# A minibinder against a Myxococcales four-helix bundle protein

The starting design is an 80-residue minibinder that lays its first helix across the helical face of its target, a four-helix bundle protein from a Myxococcales bacterium. All structures and binding outcomes here are computational estimates, and none has been measured.

Target sequence: MSLRIQTTALEVISLLRPLMPRLRRFDSSLANQIARSASSVALNIGEGEHSSGGTRRQRYLSAAGSANETCSALKVALAWGYLQRQDCEVLFQRLDHILAVLWKLTRTA

Starting design: DDDDDDDDDEDYDNYEDDDLAFLLKFLAKMLYKRYKKKAKNGGDVSKMRSMFRAFLDDVKDKDLYYALRFFFFKLLKKNK

The binder's first helix runs from Asp19, paired with target Arg24, to Arg34, paired with target Glu47, with mostly nonpolar contacts between. Binder Phe55 and Val59 meet target Leu10, while binder Asp61 hydrogen-bonds to target Ser14 and forms a salt bridge with target Arg17.

Every substitution is in the binder, and each candidate is compared with its parent, the best design so far.

## Phe26Leu + Leu27Asn

Phe26 rests against target Asn32, Ala35 and Arg36, and Leu27 against target Ser39. Replacing both is computed to be strongly unfavorable. No reliable pose emerges. Losing an aromatic ring and introducing a polar amide could each weaken packing.

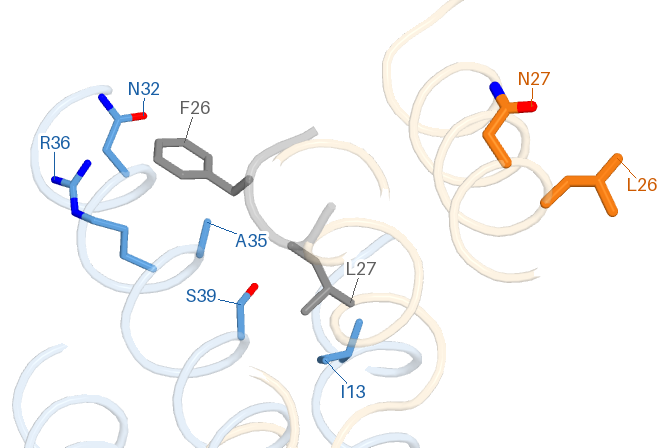
Phe26Leu + Leu27Asn overlaid on the parent's pose near target Ala35, Arg36 and Ser39, with old side chains gray, new ones orange and target residues blue. In every panel, a dashed line is a polar contact in that particular model; the text goes by what most predictions agree on, which may be fewer bonds.

## Leu64Val

Leu64, in the third helix, touches target Ile13. With valine, predicted affinity is much lower. The placement becomes uncertain, perhaps because the shorter side chain cannot reach this hydrophobic partner.

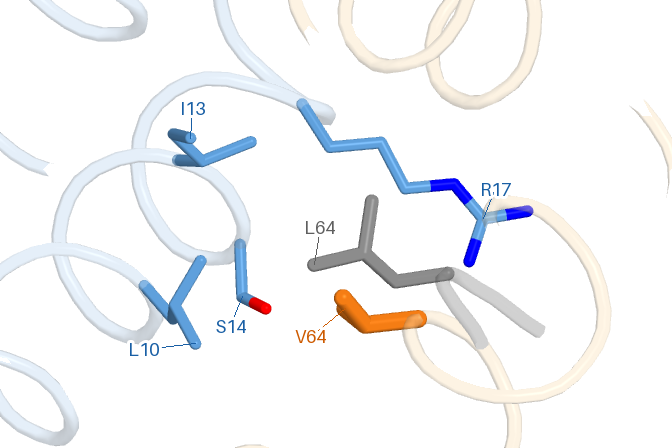
Leu64Val near target Leu10, Ile13, Ser14 and Arg17.

## Met30Glu

Met30 lies along target Arg36, Ser39, Ser40 and Leu43. Glutamate is computed to be unfavorable. No dependable pose results, and burying a charge beside target Leu43 may cost more than pairing with the arginine could repay.

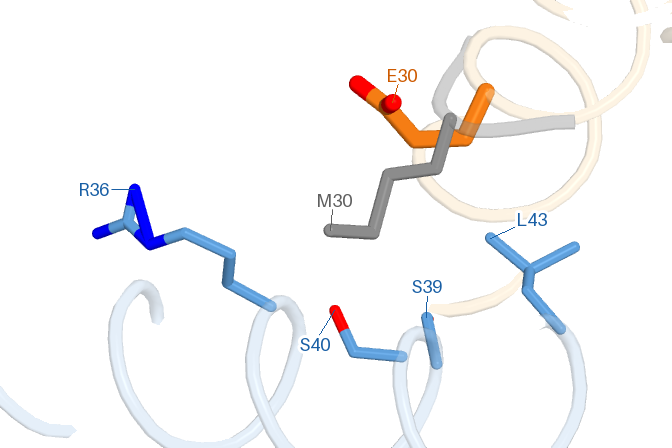
Met30Glu beside target Arg36, Ser39, Ser40 and Leu43.

## Phe22Lys

Phe22 leans on target Arg24. Lysine lowers predicted affinity. The complex is poorly defined, plausibly because a ring that suits arginine's flat end gives way to a repelling positive charge.

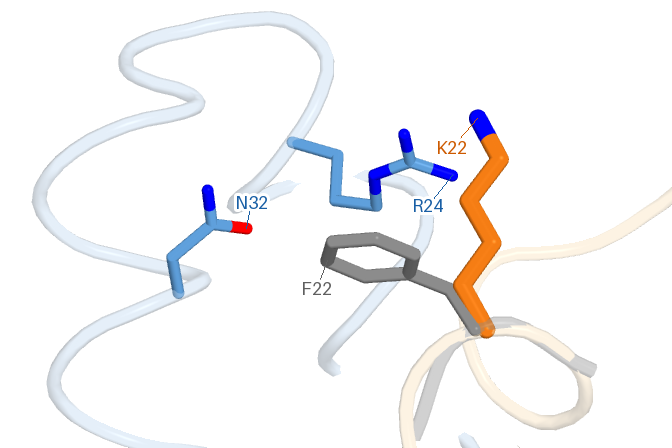
Phe22Lys overlaid on the parent's pose near target Arg24 and Asn32.

## Arg34Tyr

Arg34 contacts target Leu43 and forms a salt bridge with target Glu47, although target Arg59 is close. Tyrosine is computed to be highly unfavorable. With no settled pose to inspect, the likeliest inference is that the salt bridge outweighs the nearby repulsion.

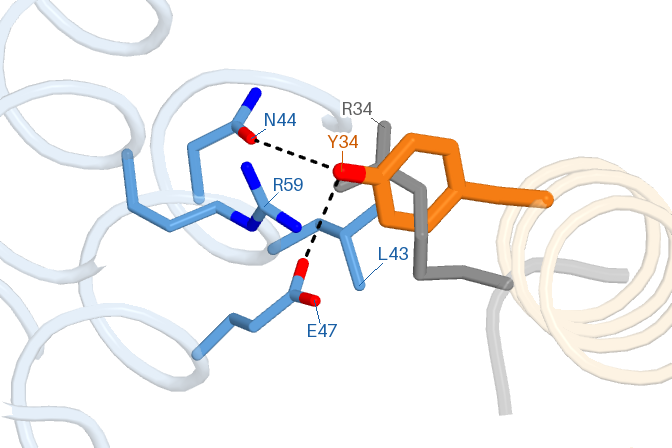
Arg34Tyr near target Leu43, Glu47 and Arg59.

## Phe26Met + Leu27Asn

This candidate again replaces the ring over target Asn32, Ala35 and Arg36 and the leucine at target Ser39. Predicted affinity falls sharply, and the binding mode is unresolved. The shared Asn27 is a suspect, but both candidates carrying it also lose Phe26.

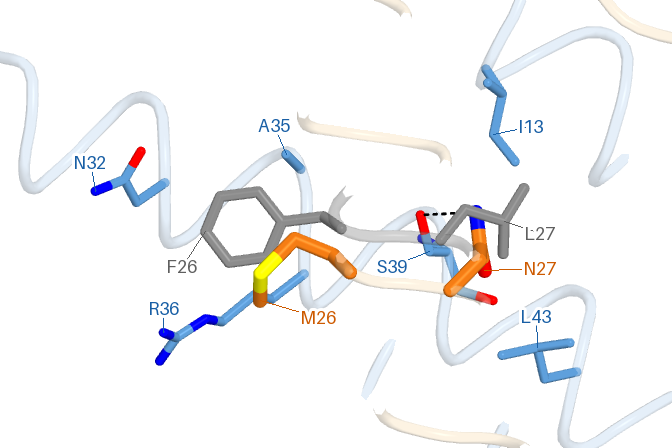
Phe26Met + Leu27Asn near target Asn32, Ala35, Arg36 and Ser39.

## Phe55Tyr

Phe55, in the second helix, sits against target Leu10 and Ala42. Adding a hydroxyl is computed to be unfavorable. The pose is uncertain, but this nonpolar site may offer the hydroxyl neither room nor a partner.

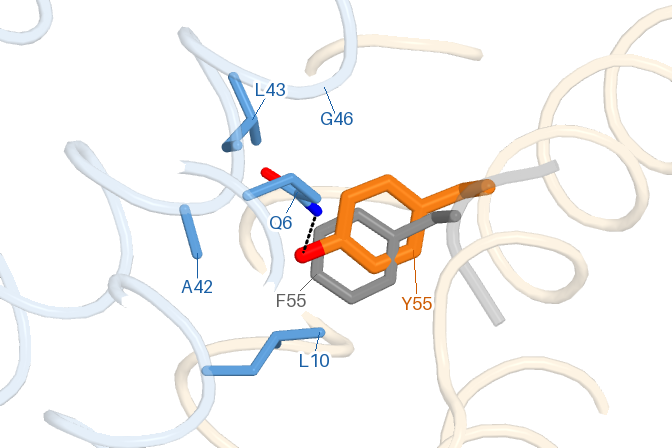
Phe55Tyr near target Leu10, Ala42 and Leu43.

## Met30Leu

Leucine replaces the methionine spanning target Arg36, Ser39, Ser40 and Leu43. Predicted affinity is lower, with no trustworthy pose. Since both a charged and a nonpolar replacement lose ground, methionine's slender, flexible shape probably matters.

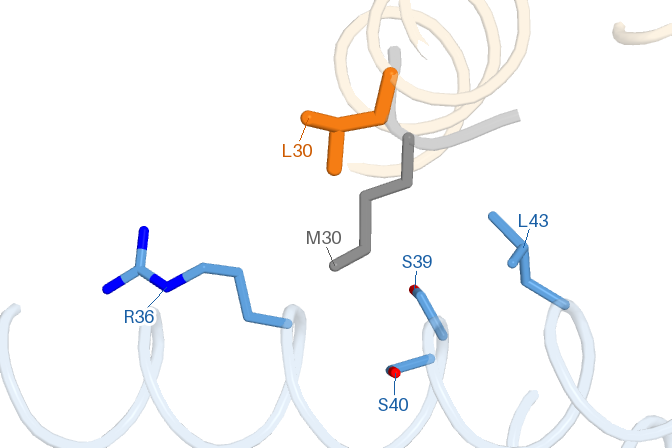
Met30Leu overlaid on the parent's pose beside target Arg36, Ser39, Ser40 and Leu43.

## Leu23Glu

Leu23 nestles among target Leu16, Arg17, Met20 and Ala35. Glutamate here is computed to be very unfavorable. No clear docking remains, as might be expected when a carboxylate must shed water to enter a largely hydrophobic patch.

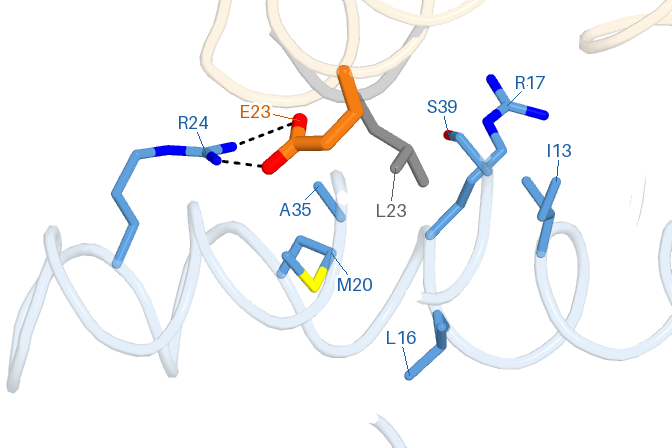
Leu23Glu among target Leu16, Arg17, Met20 and Ala35.

## Asp17Thr + Ala54Val

Asp17, in a loop, only grazes target Arg24, as Ala54 does target His50. Together the substitutions give much lower predicted affinity and an uncertain pose. Such faint contacts do not explain the loss, though valine's poorer fit to a helix could contribute.

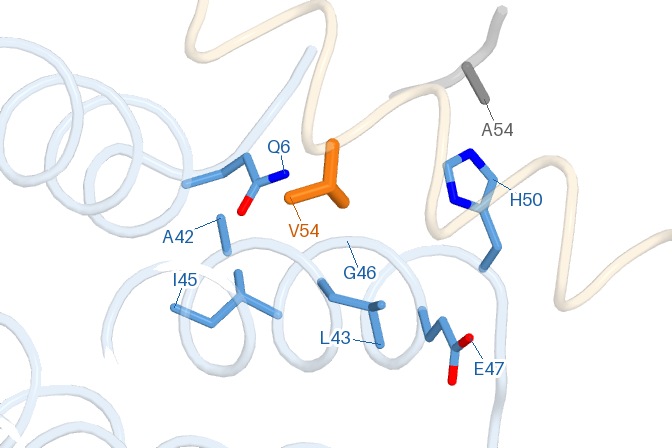
Ala54Val overlaid on the parent's pose near target Gly46, Glu47 and His50.

## Leu20Glu + Ala67Met

Leu20 lies against target Arg17, while Ala67 has no consistent target contact. The pair is computed to be favorable, and this candidate becomes the parent.

Glu20 now touches target Pro21, Met67 brushes target Arg17, and binder Leu64 gains target Leu10. An acid may suit this arginine-rich edge, and methionine reaches farther than alanine, but neither substitution can be credited separately.

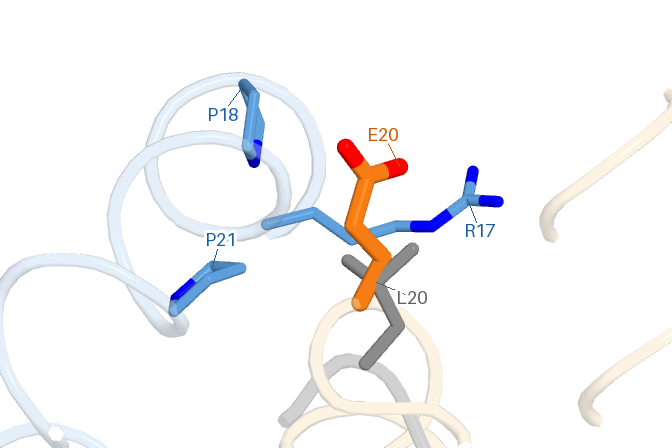
Leu20Glu near target Arg17, Pro18 and Pro21.

## Leu24Pro

In the new parent, Leu24 contacts target Arg17. With proline, predicted affinity is much higher, and the substitution is carried forward.

Pro24 keeps that contact. Binder Asp63 gains a salt bridge to target Arg17, Met67 settles against the same arginine, and Asp61 fits closer around target Ser14. Binder Met30 loses target Arg36, and Leu64 loses target Leu10. Proline usually disturbs helices, but here its compact ring or a local bend may let the neighbors close around the arginine.

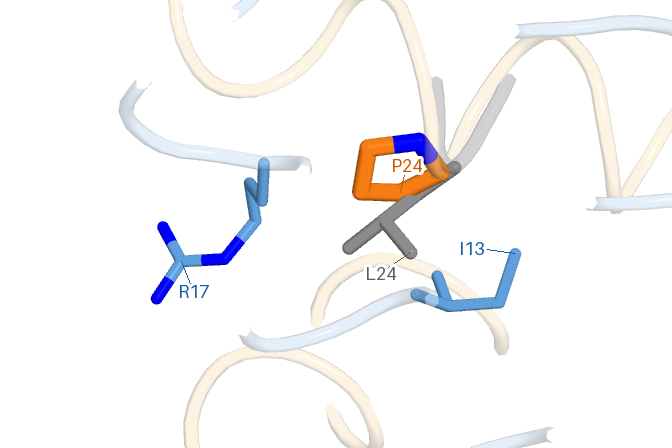
Leu24Pro near target Ile13 and Arg17.

## Leu27Trp + Leu31Ile

Leu27 touches target Ser39, and Leu31 now only skims target Leu43. This combination is computed to be strongly unfavorable.

Trp27 spreads over target Leu10, Ile13, Ser39, Ala42 and Leu43, Ile31 meets target Leu43, and binder Arg34 gains a hydrogen bond to target Asn44. However, binder Glu20 leaves target Pro21 and Phe55 leaves target Ala42. The added bulk may displace its neighbors, so more contact need not mean better fit.

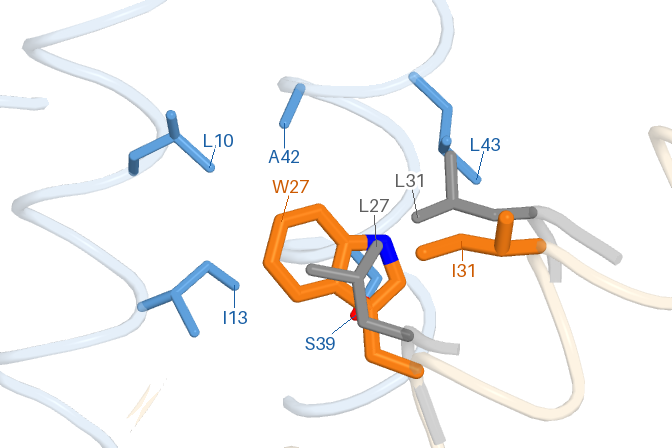
Leu27Trp + Leu31Ile near target Leu10, Ile13, Ser39, Ala42 and Leu43.

## Leu23Met + Leu27Gln

Leu23 now sits among target Ile13, Leu16, Met20 and Ala35, with Leu27 at target Ser39. Predicted affinity drops steeply, leaving no credible pose. Altered shape at 23, added polarity at 27, or both could be responsible.

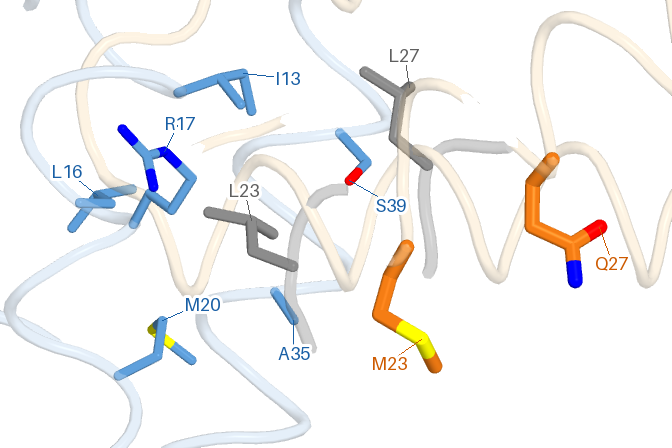
Leu23Met + Leu27Gln overlaid on the parent's pose near target Leu16, Met20, Ala35 and Ser39.

## Phe26Tyr

Phe26 covers target Ala35 and Arg36. Tyrosine is computed to be roughly neutral, so the parent stays. The ring keeps both contacts, and binder Met30 regains target Arg36. This site appears to have room for a hydroxyl without rewarding it.

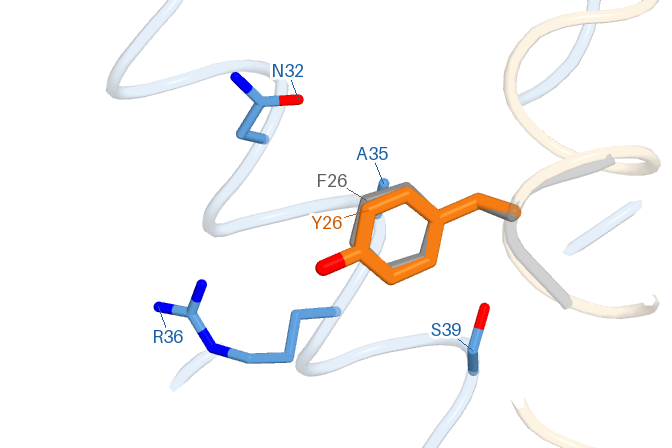
Phe26Tyr near target Asn32, Ala35, Arg36 and Ser39.

## Phe55Tyr + Asp58Pro

Phe55 contacts target Leu10 and Ala42. Asp58 touches target Gln6 and forms a salt bridge with target Arg4, near the like-charged target Glu49. Predicted affinity is far lower with both replaced.

Tyr55 shifts to target Leu43 and Gly46, and Pro58 to target Thr7 and Leu10, giving up the salt bridge. Binder Phe22 gains target Asn32, but Glu20 loses target Pro21 and Asp63 loses its pairing with target Arg17. Tyrosine alone was unfavorable in an earlier parent, and proline may compound the disturbance.

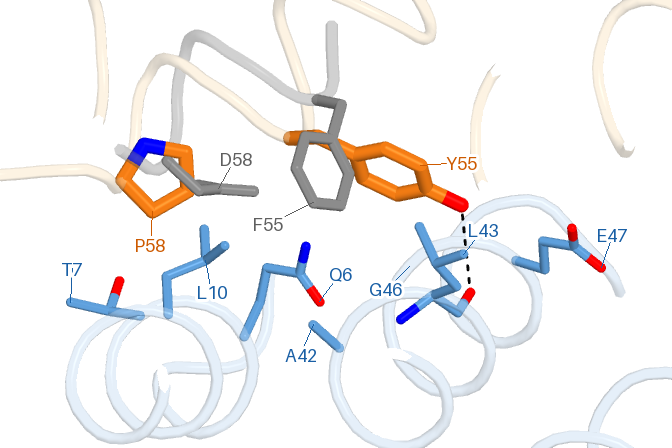
Phe55Tyr + Asp58Pro near target Thr7, Leu10, Leu43 and Gly46.

## Asp19Glu + Leu27Glu

Asp19 lies against target Pro21, and Leu27 against target Ser39. The double substitution is computed to be markedly unfavorable, and no convincing pose is found. Burying a charge at 27 seems a likelier cause than lengthening the acid at 19, though neither is tested alone.

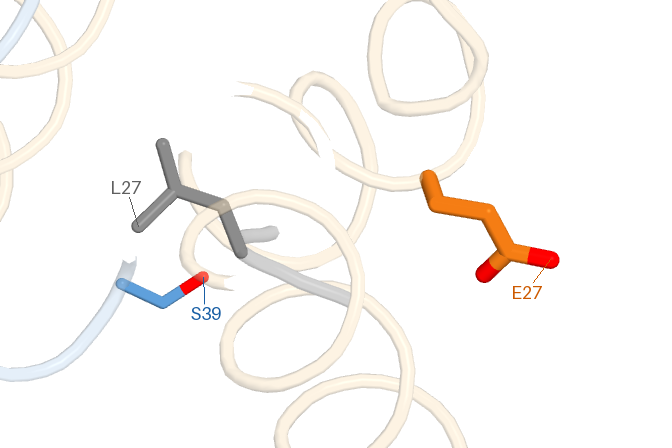
Leu27Glu overlaid on the parent's pose beside target Ser39.

## The resulting design

The best design carries Leu20Glu + Leu24Pro + Ala67Met. Its predicted affinity is much higher than the starting design's, and its interface is modelled with confidence. In this complex, binder Glu20 also forms a salt bridge with target Arg17.

Final design: DDDDDDDDDEDYDNYEDDDEAFLPKFLAKMLYKRYKKKAKNGGDVSKMRSMFRAFLDDVKDKDLYYMLRFFFFKLLKKNK

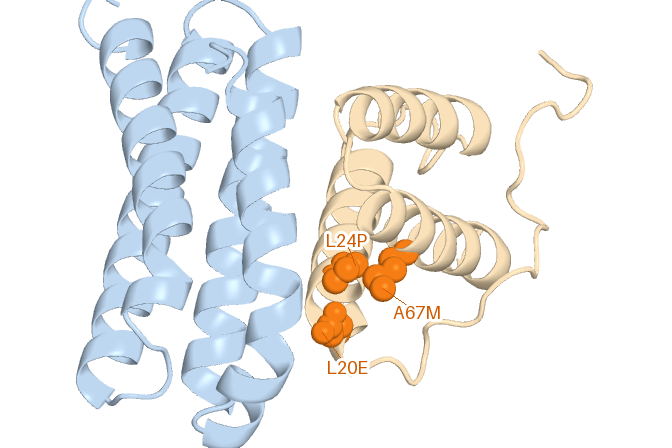
The final complex, with the target pale blue, the binder pale orange and side chains that differ from the start as orange spheres.

## What this target wants from a binder

The predictions favor a closely fitted nonpolar center. On the binder, that means Leu23 against target Leu16 and Met20, flexible Met30 along target Ser39 to Leu43, Phe55 at target Leu10 and Ala42, and Leu64 reaching target Ile13. Aromatic rings suit position 22, beside target Arg24, and position 26, where phenylalanine and tyrosine perform alike. Leucine appears preferable at 27, although it was only ever replaced alongside another residue.

At the edges, the predictions favor complementary charge: binder Arg34 facing target Glu47, and binder Glu20 and Asp63 around target Arg17, which binder Pro24 and Met67 also touch. Proline at 24 is the one gain traced to a single substitution.

They disfavor acids at 23 or 30, lysine at 22, a hydroxyl at 55, branching at 30, a shorter side chain at 64, loss of the positive charge at 34 and, less certainly, polar or bulky residues at 27.